Editing a nanobody against FAD assembly factor SdhE

Target, FAD assembly factor SdhE: MDRDTRLKRLRFRAWHRGTKEADLLVGGYFDQLAAGWSDAEIDWFETLLEEQDVDIMAWALGSQPVPPQWQGPMMDRLRQLDYIPVEK

Starting nanobody, numbered sequentially rather than by an antibody scheme: QGQLVESGGGLVQPGGSLRLSCADAGDTSNVLLAAWYRQAPGKERELVARIVKDGDTNYADFVKGRFTISRDNAKSTLYLQMNSLKPEDTAMYYCARLKYVKDPDMLYMYWGQGTRVTVSA

A model of the two together, with the target as the first chain:
């Protein structure tokens, strides 16, 4: 599967999580960052999407500790929330 | 200007303490988390501490127990107690709130203007 087709499928999965908050956080993360991802980063994200949304959100917002398997630069960026639009 | 007003920054010697405050005049019922970030000259902005809506707290590794985030919901105020300050803590400190706005269903980060902390002998 070529990179563009793979990313289109991942975008659909990222934006169709089942709650607005999860859609906006996970989909927004993808939309802001995925164009620059390596194949390894795409693999990481694809595997993350198999986790329960309640867990992904808890890791991203900080209500649960990040499991060792998910720790790293990609999770640090998810937790940084710098991809969220600014309001003043 | 934004809804968030920081205060409490200043010049302090190594080993000293400061307490930062961040008042939010707006509605806080839609806040998913509140946080402190910092930005030193020439560096990217980095998370210092956060408190999630349910009360759970997280700290960056460099904090190492020296800082404590807290909130006073009655005053709509977020605090950062900073102890055992080091020169490396010199930065602009920003408070932030992650809010979910239902109509039109958006997540937004709200940022204060920042308060400067300088740690030097």
């Amino acid at each position: 599967m070529d990179r563009d087709t793979r990313l289109k499928r991942l975008r659909f999965r990222a934006w169709h999580r089942g709650t607005k908050e999860a859609d906006l956080l996970v989909g927004g993360y993808f939309d802001q960052l995925a164009a620059g991802w390596s194949d390894a980063e795409i693999d990481w994200f694809e595997t993350l999407l198999e986790e329960q949304d309640v867990d992904i959100m808890a890791w991203a917002l900080g209500s649960q500790p990040v499991p060792p398997q998910w720790q790293g630069p990609m999770m640090d960026r998810l937790r940084q929330l710098d991809y969220i639009p600014v309001e003043k | 200007q934004g809804q968030l007003v920081e205060s409490g920054g200043g010049l302090v010697q190594p080993g000293g303490s400061l307490r930062l405050s961040c008042a939010d005049a707006g509605d806080t019922s839609n806040v998913l988390l509140a946080a402190w970030y910092r930005q030193a000259p020439g560096k990217e902005r980095e998370l210092v501490a956060r408190i999630v809506k349910d009360g759970d707290t997280n700290y960056a590794d460099f904090v190492k127990g020296r800082f404590t985030i807290s909130r006073d919901n009655a005053k709509s105020t977020l605090y950062l107690q900073m102890n055992s300050l080091k020169p490396e803590d010199t930065a602009m400190y920003y408070c932030a709130r992650l809010k979910y706005v239902k109509d039109p269903d958006m997540l937004y980060m709200y940022w204060g203007q920042g308060t400067r902390v300088t740690v030097s002998a």

All structures and effects described here come from computation, not from experiment.

Round 1 applies L33A+N58D to the starting design, the initial baseline, and predicted binding is about unchanged. In CDR1, L33 rests against target L61 and L81, contacts the short alanine cannot keep. In CDR2, N58 hydrogen bonds to the backbone of target G62; aspartate stays against G62 but trades that bond for a salt bridge with target R79. Binder L47 also gains a backbone hydrogen bond to target Q80. Gains and losses may cancel, and neither edit is kept.

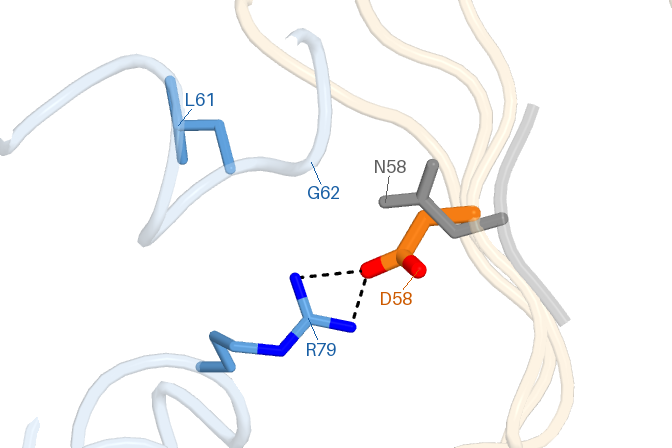
Binder edit N58D beside target L61, G62 and R79, with the old side chain in gray, the new one in orange and target residues in blue. Here and below, any dashes link polar atoms that lie close in one sampled model; the text counts only contacts that most of the models share.

Round 2 tries N58H+D105W. Predicted binding is much weaker, and the nanobody cannot be placed reliably on the target. Histidine may not reproduce the bond from N58 to target G62, while in CDR3 a bulky tryptophan replaces an acid lying against the positive target K20. Either could be responsible, and both are dropped.

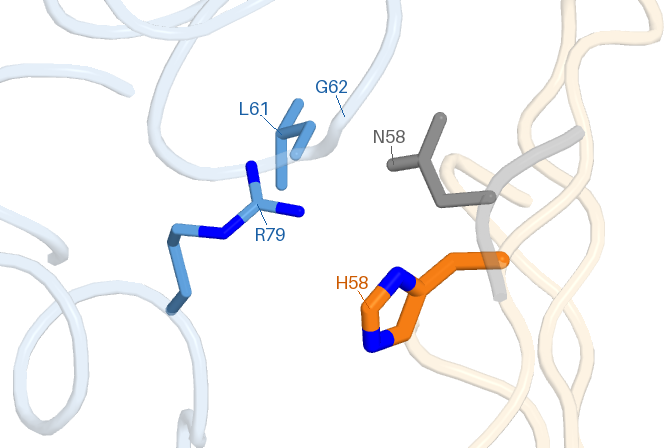
Binder edit N58H with target L61, G62 and R79.

Round 3, N58Q+Y108E, gives much weaker predicted binding. Glutamine, one carbon longer than asparagine, still touches target G62 but no longer bonds to its backbone. In CDR3, Y108 lies against target P85 and E87; glutamate loses the proline and sets its negative charge beside another acid, probably a poor match. The hydrogen bond from binder framework Y37 to target Q80 also disappears. The baseline stands.

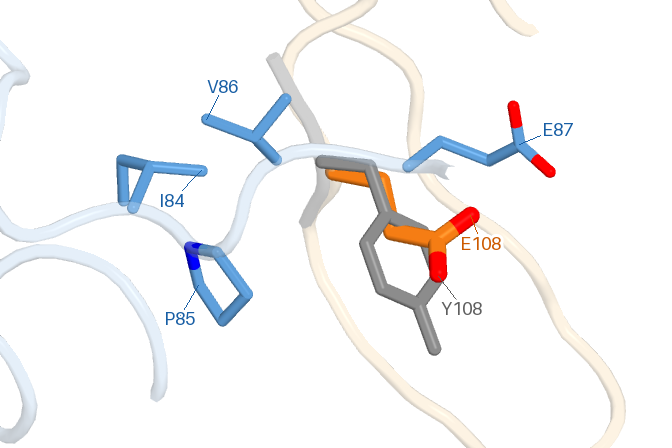
Binder edit Y108E alongside target I84, P85, V86 and E87.

In round 4, D105G+Y108D makes predicted binding far weaker and leaves no dependable model of the complex. Glycine removes the side chain that meets target K20 and may loosen CDR3. Aspartate at 108 would again put an acid near target E87, with little surface to cover P85. Neither edit carries forward.

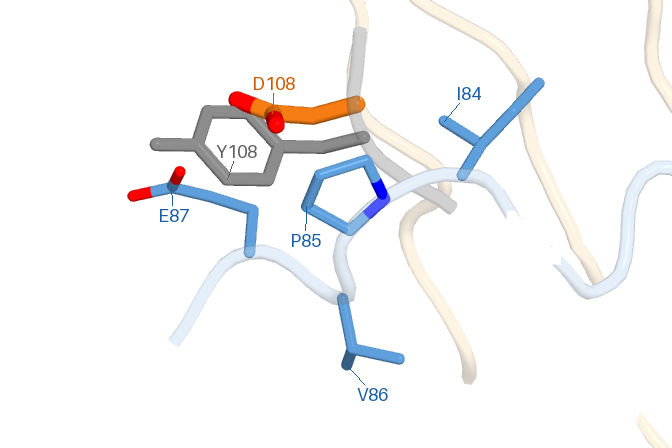
Binder edit Y108D with target I84, P85, V86 and E87.

Round 5 brings L107R+M109D, and predicted binding weakens sharply. In the baseline, L107 of CDR3 sits among target L24, L25 and I84, while M109 touches target I84 and pairs its backbone with that of P85 and E87. The variant's placement is too uncertain to read, but charges on this greasy surface would probably have to shed water with little in return. The pair is discarded.

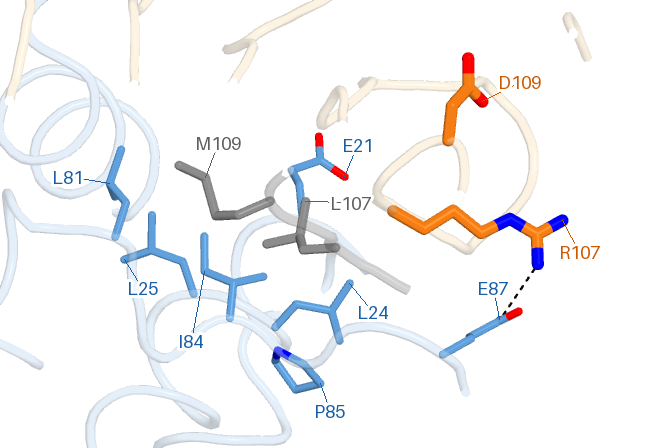
Binder edits L107R+M109D with target E21, L24, L25, L81, I84, P85 and E87.

With V52T+L107V in round 6, predicted binding is weaker. V52 of CDR2 spans target L61, G62 and S63, whereas threonine here holds only S63. Valine at 107 meets target E21 and L24 but loses L25 and I84, suggesting that this patch needs leucine's reach as well as its hydrophobicity. Binder M109 also loses its backbone bond to target E87. The two edits' effects cannot be separated, and the baseline stays.

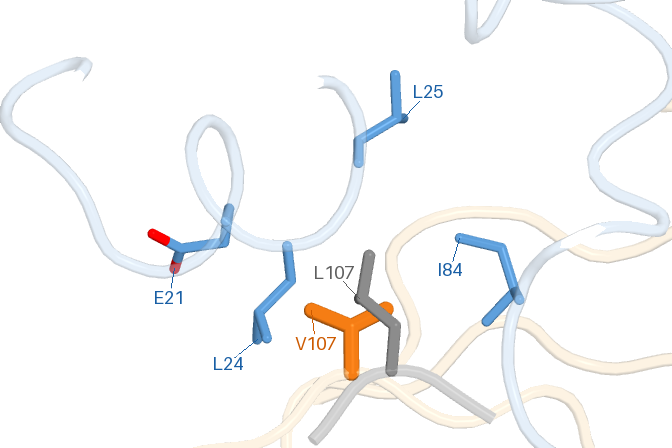
Binder edit L107V among target E21, L24, L25 and I84.

Round 7 tests R50L+L107T. The result is far weaker predicted binding, with no trustworthy arrangement of the two chains. R50 in CDR2 donates hydrogen bonds to the backbone of target A60, L61 and R79, which a leucine side chain cannot do. Those bonds may outweigh any repulsion from the nearby target R79, though a short, polar threonine on the hydrophobic patch could also explain the loss. Both edits are set aside.

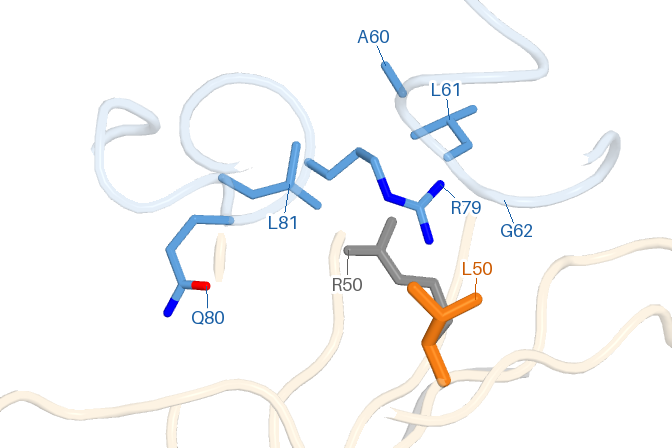
Binder edit R50L laid onto the baseline pose, with target A60, L61, G62, R79, Q80 and L81.

For D105W+M109Y in round 8, predicted binding is much weaker. No reliable new contacts are available. Tryptophan removes the acid beside target K20, and a rigid tyrosine may fit poorly where flexible M109 meets target I84, perhaps disturbing the adjacent backbone pairing. The baseline is retained.

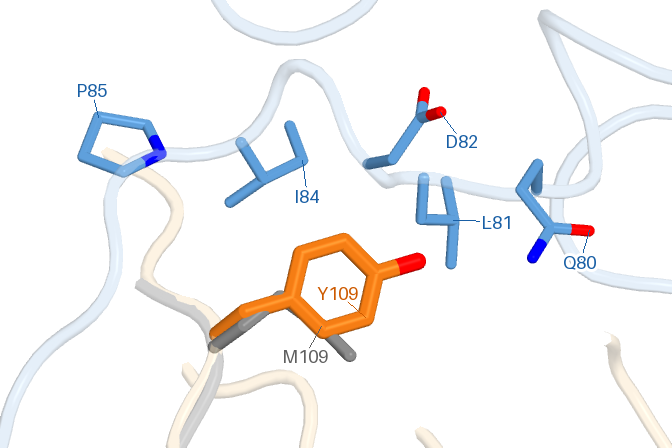
Binder edit M109Y laid onto the baseline pose, with target Q80, L81, D82, I84 and P85.

Round 9 combines D105W+M106F, and predicted binding comes out much weaker, without a convincing bound structure. M106 in CDR3 only grazes target L24 and P85, so it has little direct contact to lose. Suspicion falls on D105W, shared with rounds 2 and 8, although phenylalanine could also alter the loop. Neither is adopted.

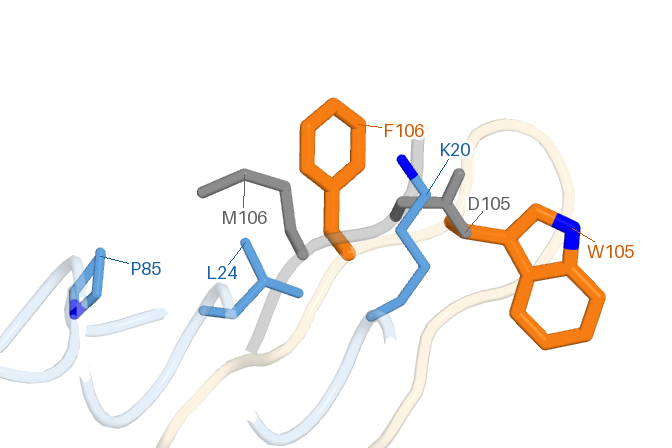
Binder edits D105W+M106F laid onto the baseline pose, with target K20, L24 and P85.

Round 10, D105G+M106L, leaves predicted binding far weaker and the nanobody's position unresolved. Leucine is a mild replacement for a methionine at the edge of the interface. Since both tiny and large residues at 105 accompany heavy losses, the aspartate itself probably matters, through its charge near target K20 or its effect on loop shape. It has not been edited alone, however. The starting design remains the baseline.

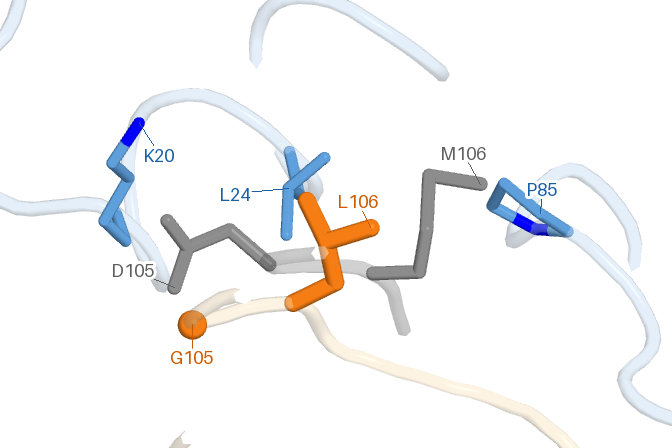
Binder edits D105G+M106L near target K20, L24 and P85.

Round 11 makes L33A+Y108F, and predicted binding is weaker. Alanine again gives up target L61 and L81, this time without the salt bridge from binder D58 seen in round 1. Binder R50 picks up contact with target L81 but loses its bond to the L61 backbone. Phenylalanine preserves the contacts with target P85 and E87, so the visible losses point toward L33A without proving it. Both edits are dropped.

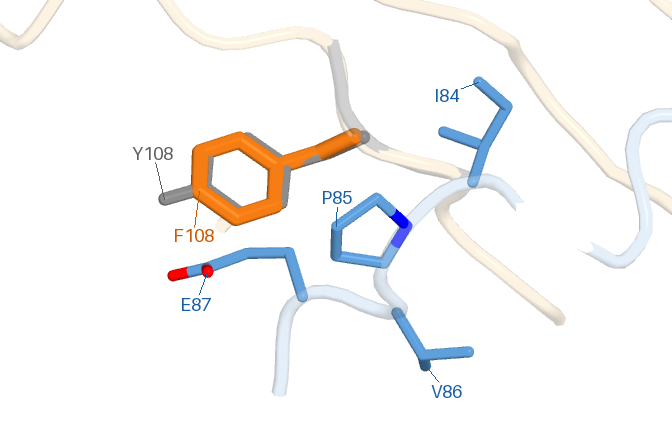
Binder edit Y108F beside target I84, P85, V86 and E87.

Round 12 tries D56S+P104R, and predicted binding is much stronger. In CDR2, D56 simply leans on target S63; serine keeps that contact and adds a hydrogen bond to the S63 backbone. In CDR3, P104 has no lasting contact, whereas the long, positive arginine forms a salt bridge with target E87. Binder L32 also comes against target L61, and binder M109 shifts from target I84 to L81. Both new polar interactions plausibly help, in unknown shares. This design becomes the baseline.

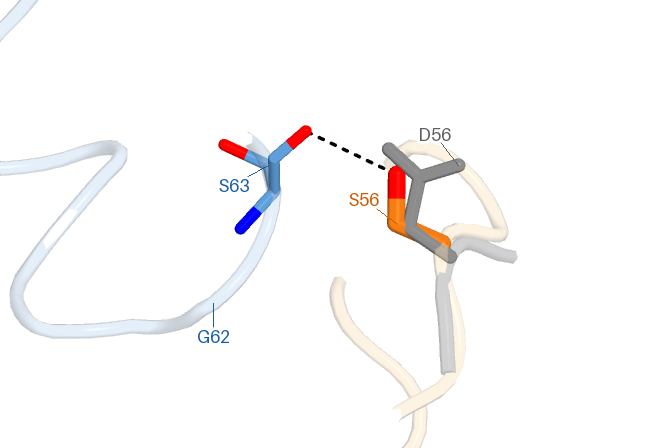
Binder edit D56S with target G62 and S63.

Round 13 adds N58D+Y100T to that baseline, making predicted binding much weaker. The ring of Y100 in CDR3 lies across target K20, E21 and L24, and threonine reaches only E21. D58 again forms a salt bridge with target R79 but now leaves G62 entirely, while binder L32 and V52 come off target L61. The salt bridge seems unable to repay so much lost packing. Neither edit is kept.

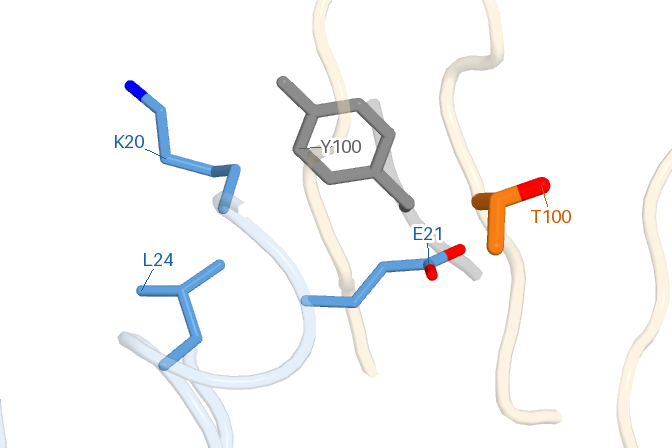
Binder edit Y100T with target K20, E21 and L24.

In round 14, D54Y+N58L yields far weaker predicted binding, and no bound geometry can be trusted. D54 in CDR2 only brushes target S63, though a large tyrosine might crowd that spot. Leucine is close to asparagine in size but lacks the amide suited to bonding with the backbone of target G62, a plausible cost. The baseline does not change.

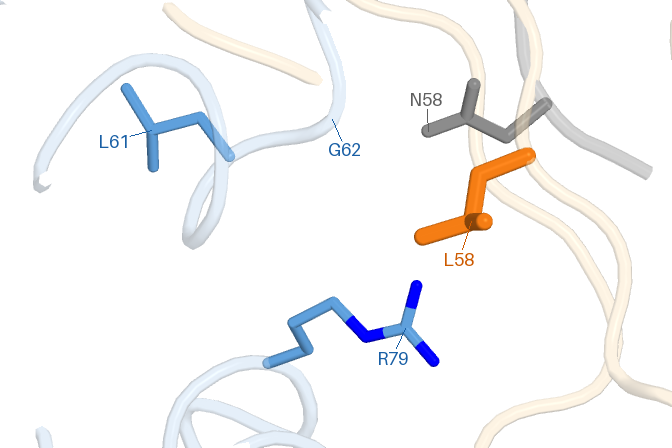
Binder edit N58L near target L61, G62 and R79.

Round 15 tests V52I+Y100N. Predicted binding is much weaker. Although larger than valine, isoleucine keeps only target G62 and loses L61 and S63, perhaps because its extra bulk displaces CDR2. Asparagine at 100 hydrogen bonds to target E21 but abandons K20 and L24, and binder L107 slips off target L25. As with threonine, a small polar residue appears to be a poor substitute for the broad ring. The pair is discarded.

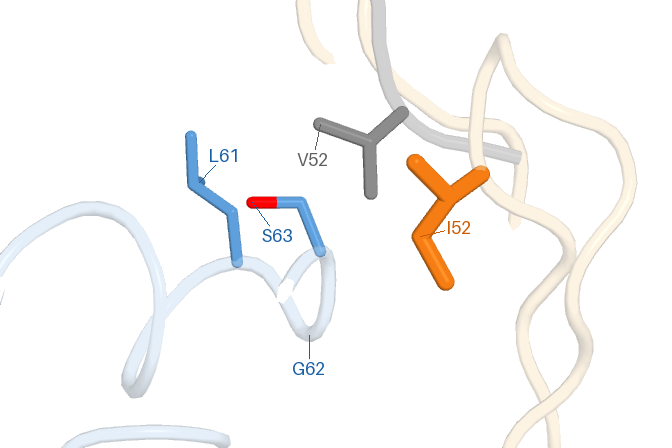
Binder edit V52I with target L61, G62 and S63.

With V52T+Y108L in round 16, predicted binding is stronger. Threonine, nearly the same shape as valine, keeps target L61, G62 and S63, unlike in round 6, so its fit seems to depend on the rest of the design. Leucine holds target P85 and E87 as tyrosine does, indicating that a ring is not required at 108. The unchanged contacts do not explain the gain, and neither edit can be credited alone. Both are kept.

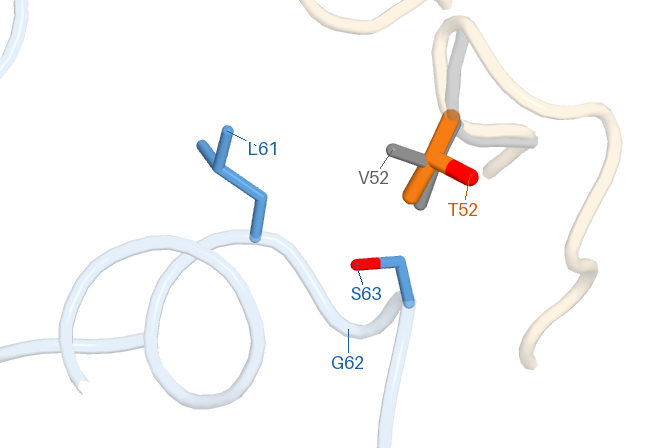
Binder edit V52T beside target L61, G62 and S63.

The best design overall carries V52T+D56S+P104R+Y108L. Its predicted binding is much stronger than that of the starting nanobody, and its interface is modelled with confidence.

Final sequence: QGQLVESGGGLVQPGGSLRLSCADAGDTSNVLLAAWYRQAPGKERELVARITKDGSTNYADFVKGRFTISRDNAKSTLYLQMNSLKPEDTAMYYCARLKYVKDRDMLLMYWGQGTRVTVSA

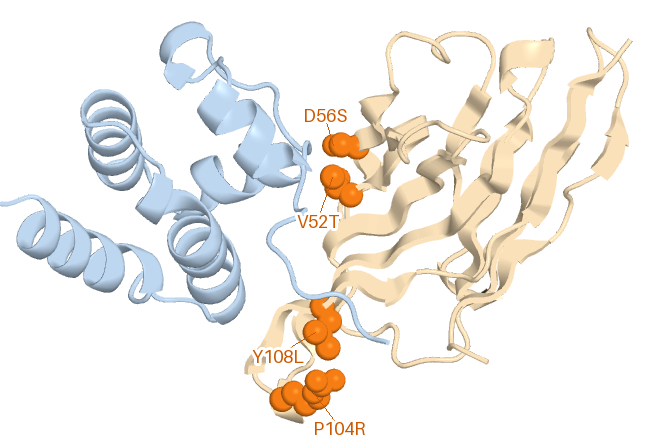
The whole final complex, with the target in pale blue, the binder in pale orange and side chains that differ from the start as orange spheres.

Against SdhE, the predictions favor a CDR3 that covers the target's hydrophobic surface and complements the charges around it. Binder L107 reaches target L24, L25 and I84, supported by binder L98 on I84, and the ring of Y100 covers target K20, E21 and L24. M109 touches target L81 and pairs backbone to backbone with P85 and E87, while binder Y110 and W111 rest on target E87 and V86. An uncharged residue such as leucine suits position 108. An acid at 105 and an arginine at 104 form salt bridges with target K20 and E87, respectively.

In CDR2, the predictions favor hydrogen bonds to the target's backbone: binder R50 to target A60 and R79, binder S56 to target S63, and binder N58 to target G62. A compact threonine or valine at 52 fits against target L61, G62 and S63.

The changes to avoid are those that accompany weaker predicted binding: a shorter or charged residue at 107, a small polar one at 100, an acid at 108, aspartate or tyrosine at 109, isoleucine at 52, loss of R50 or D105, and most tested replacements of N58. Because every edit comes as part of a pair, these single-position preferences remain inferences.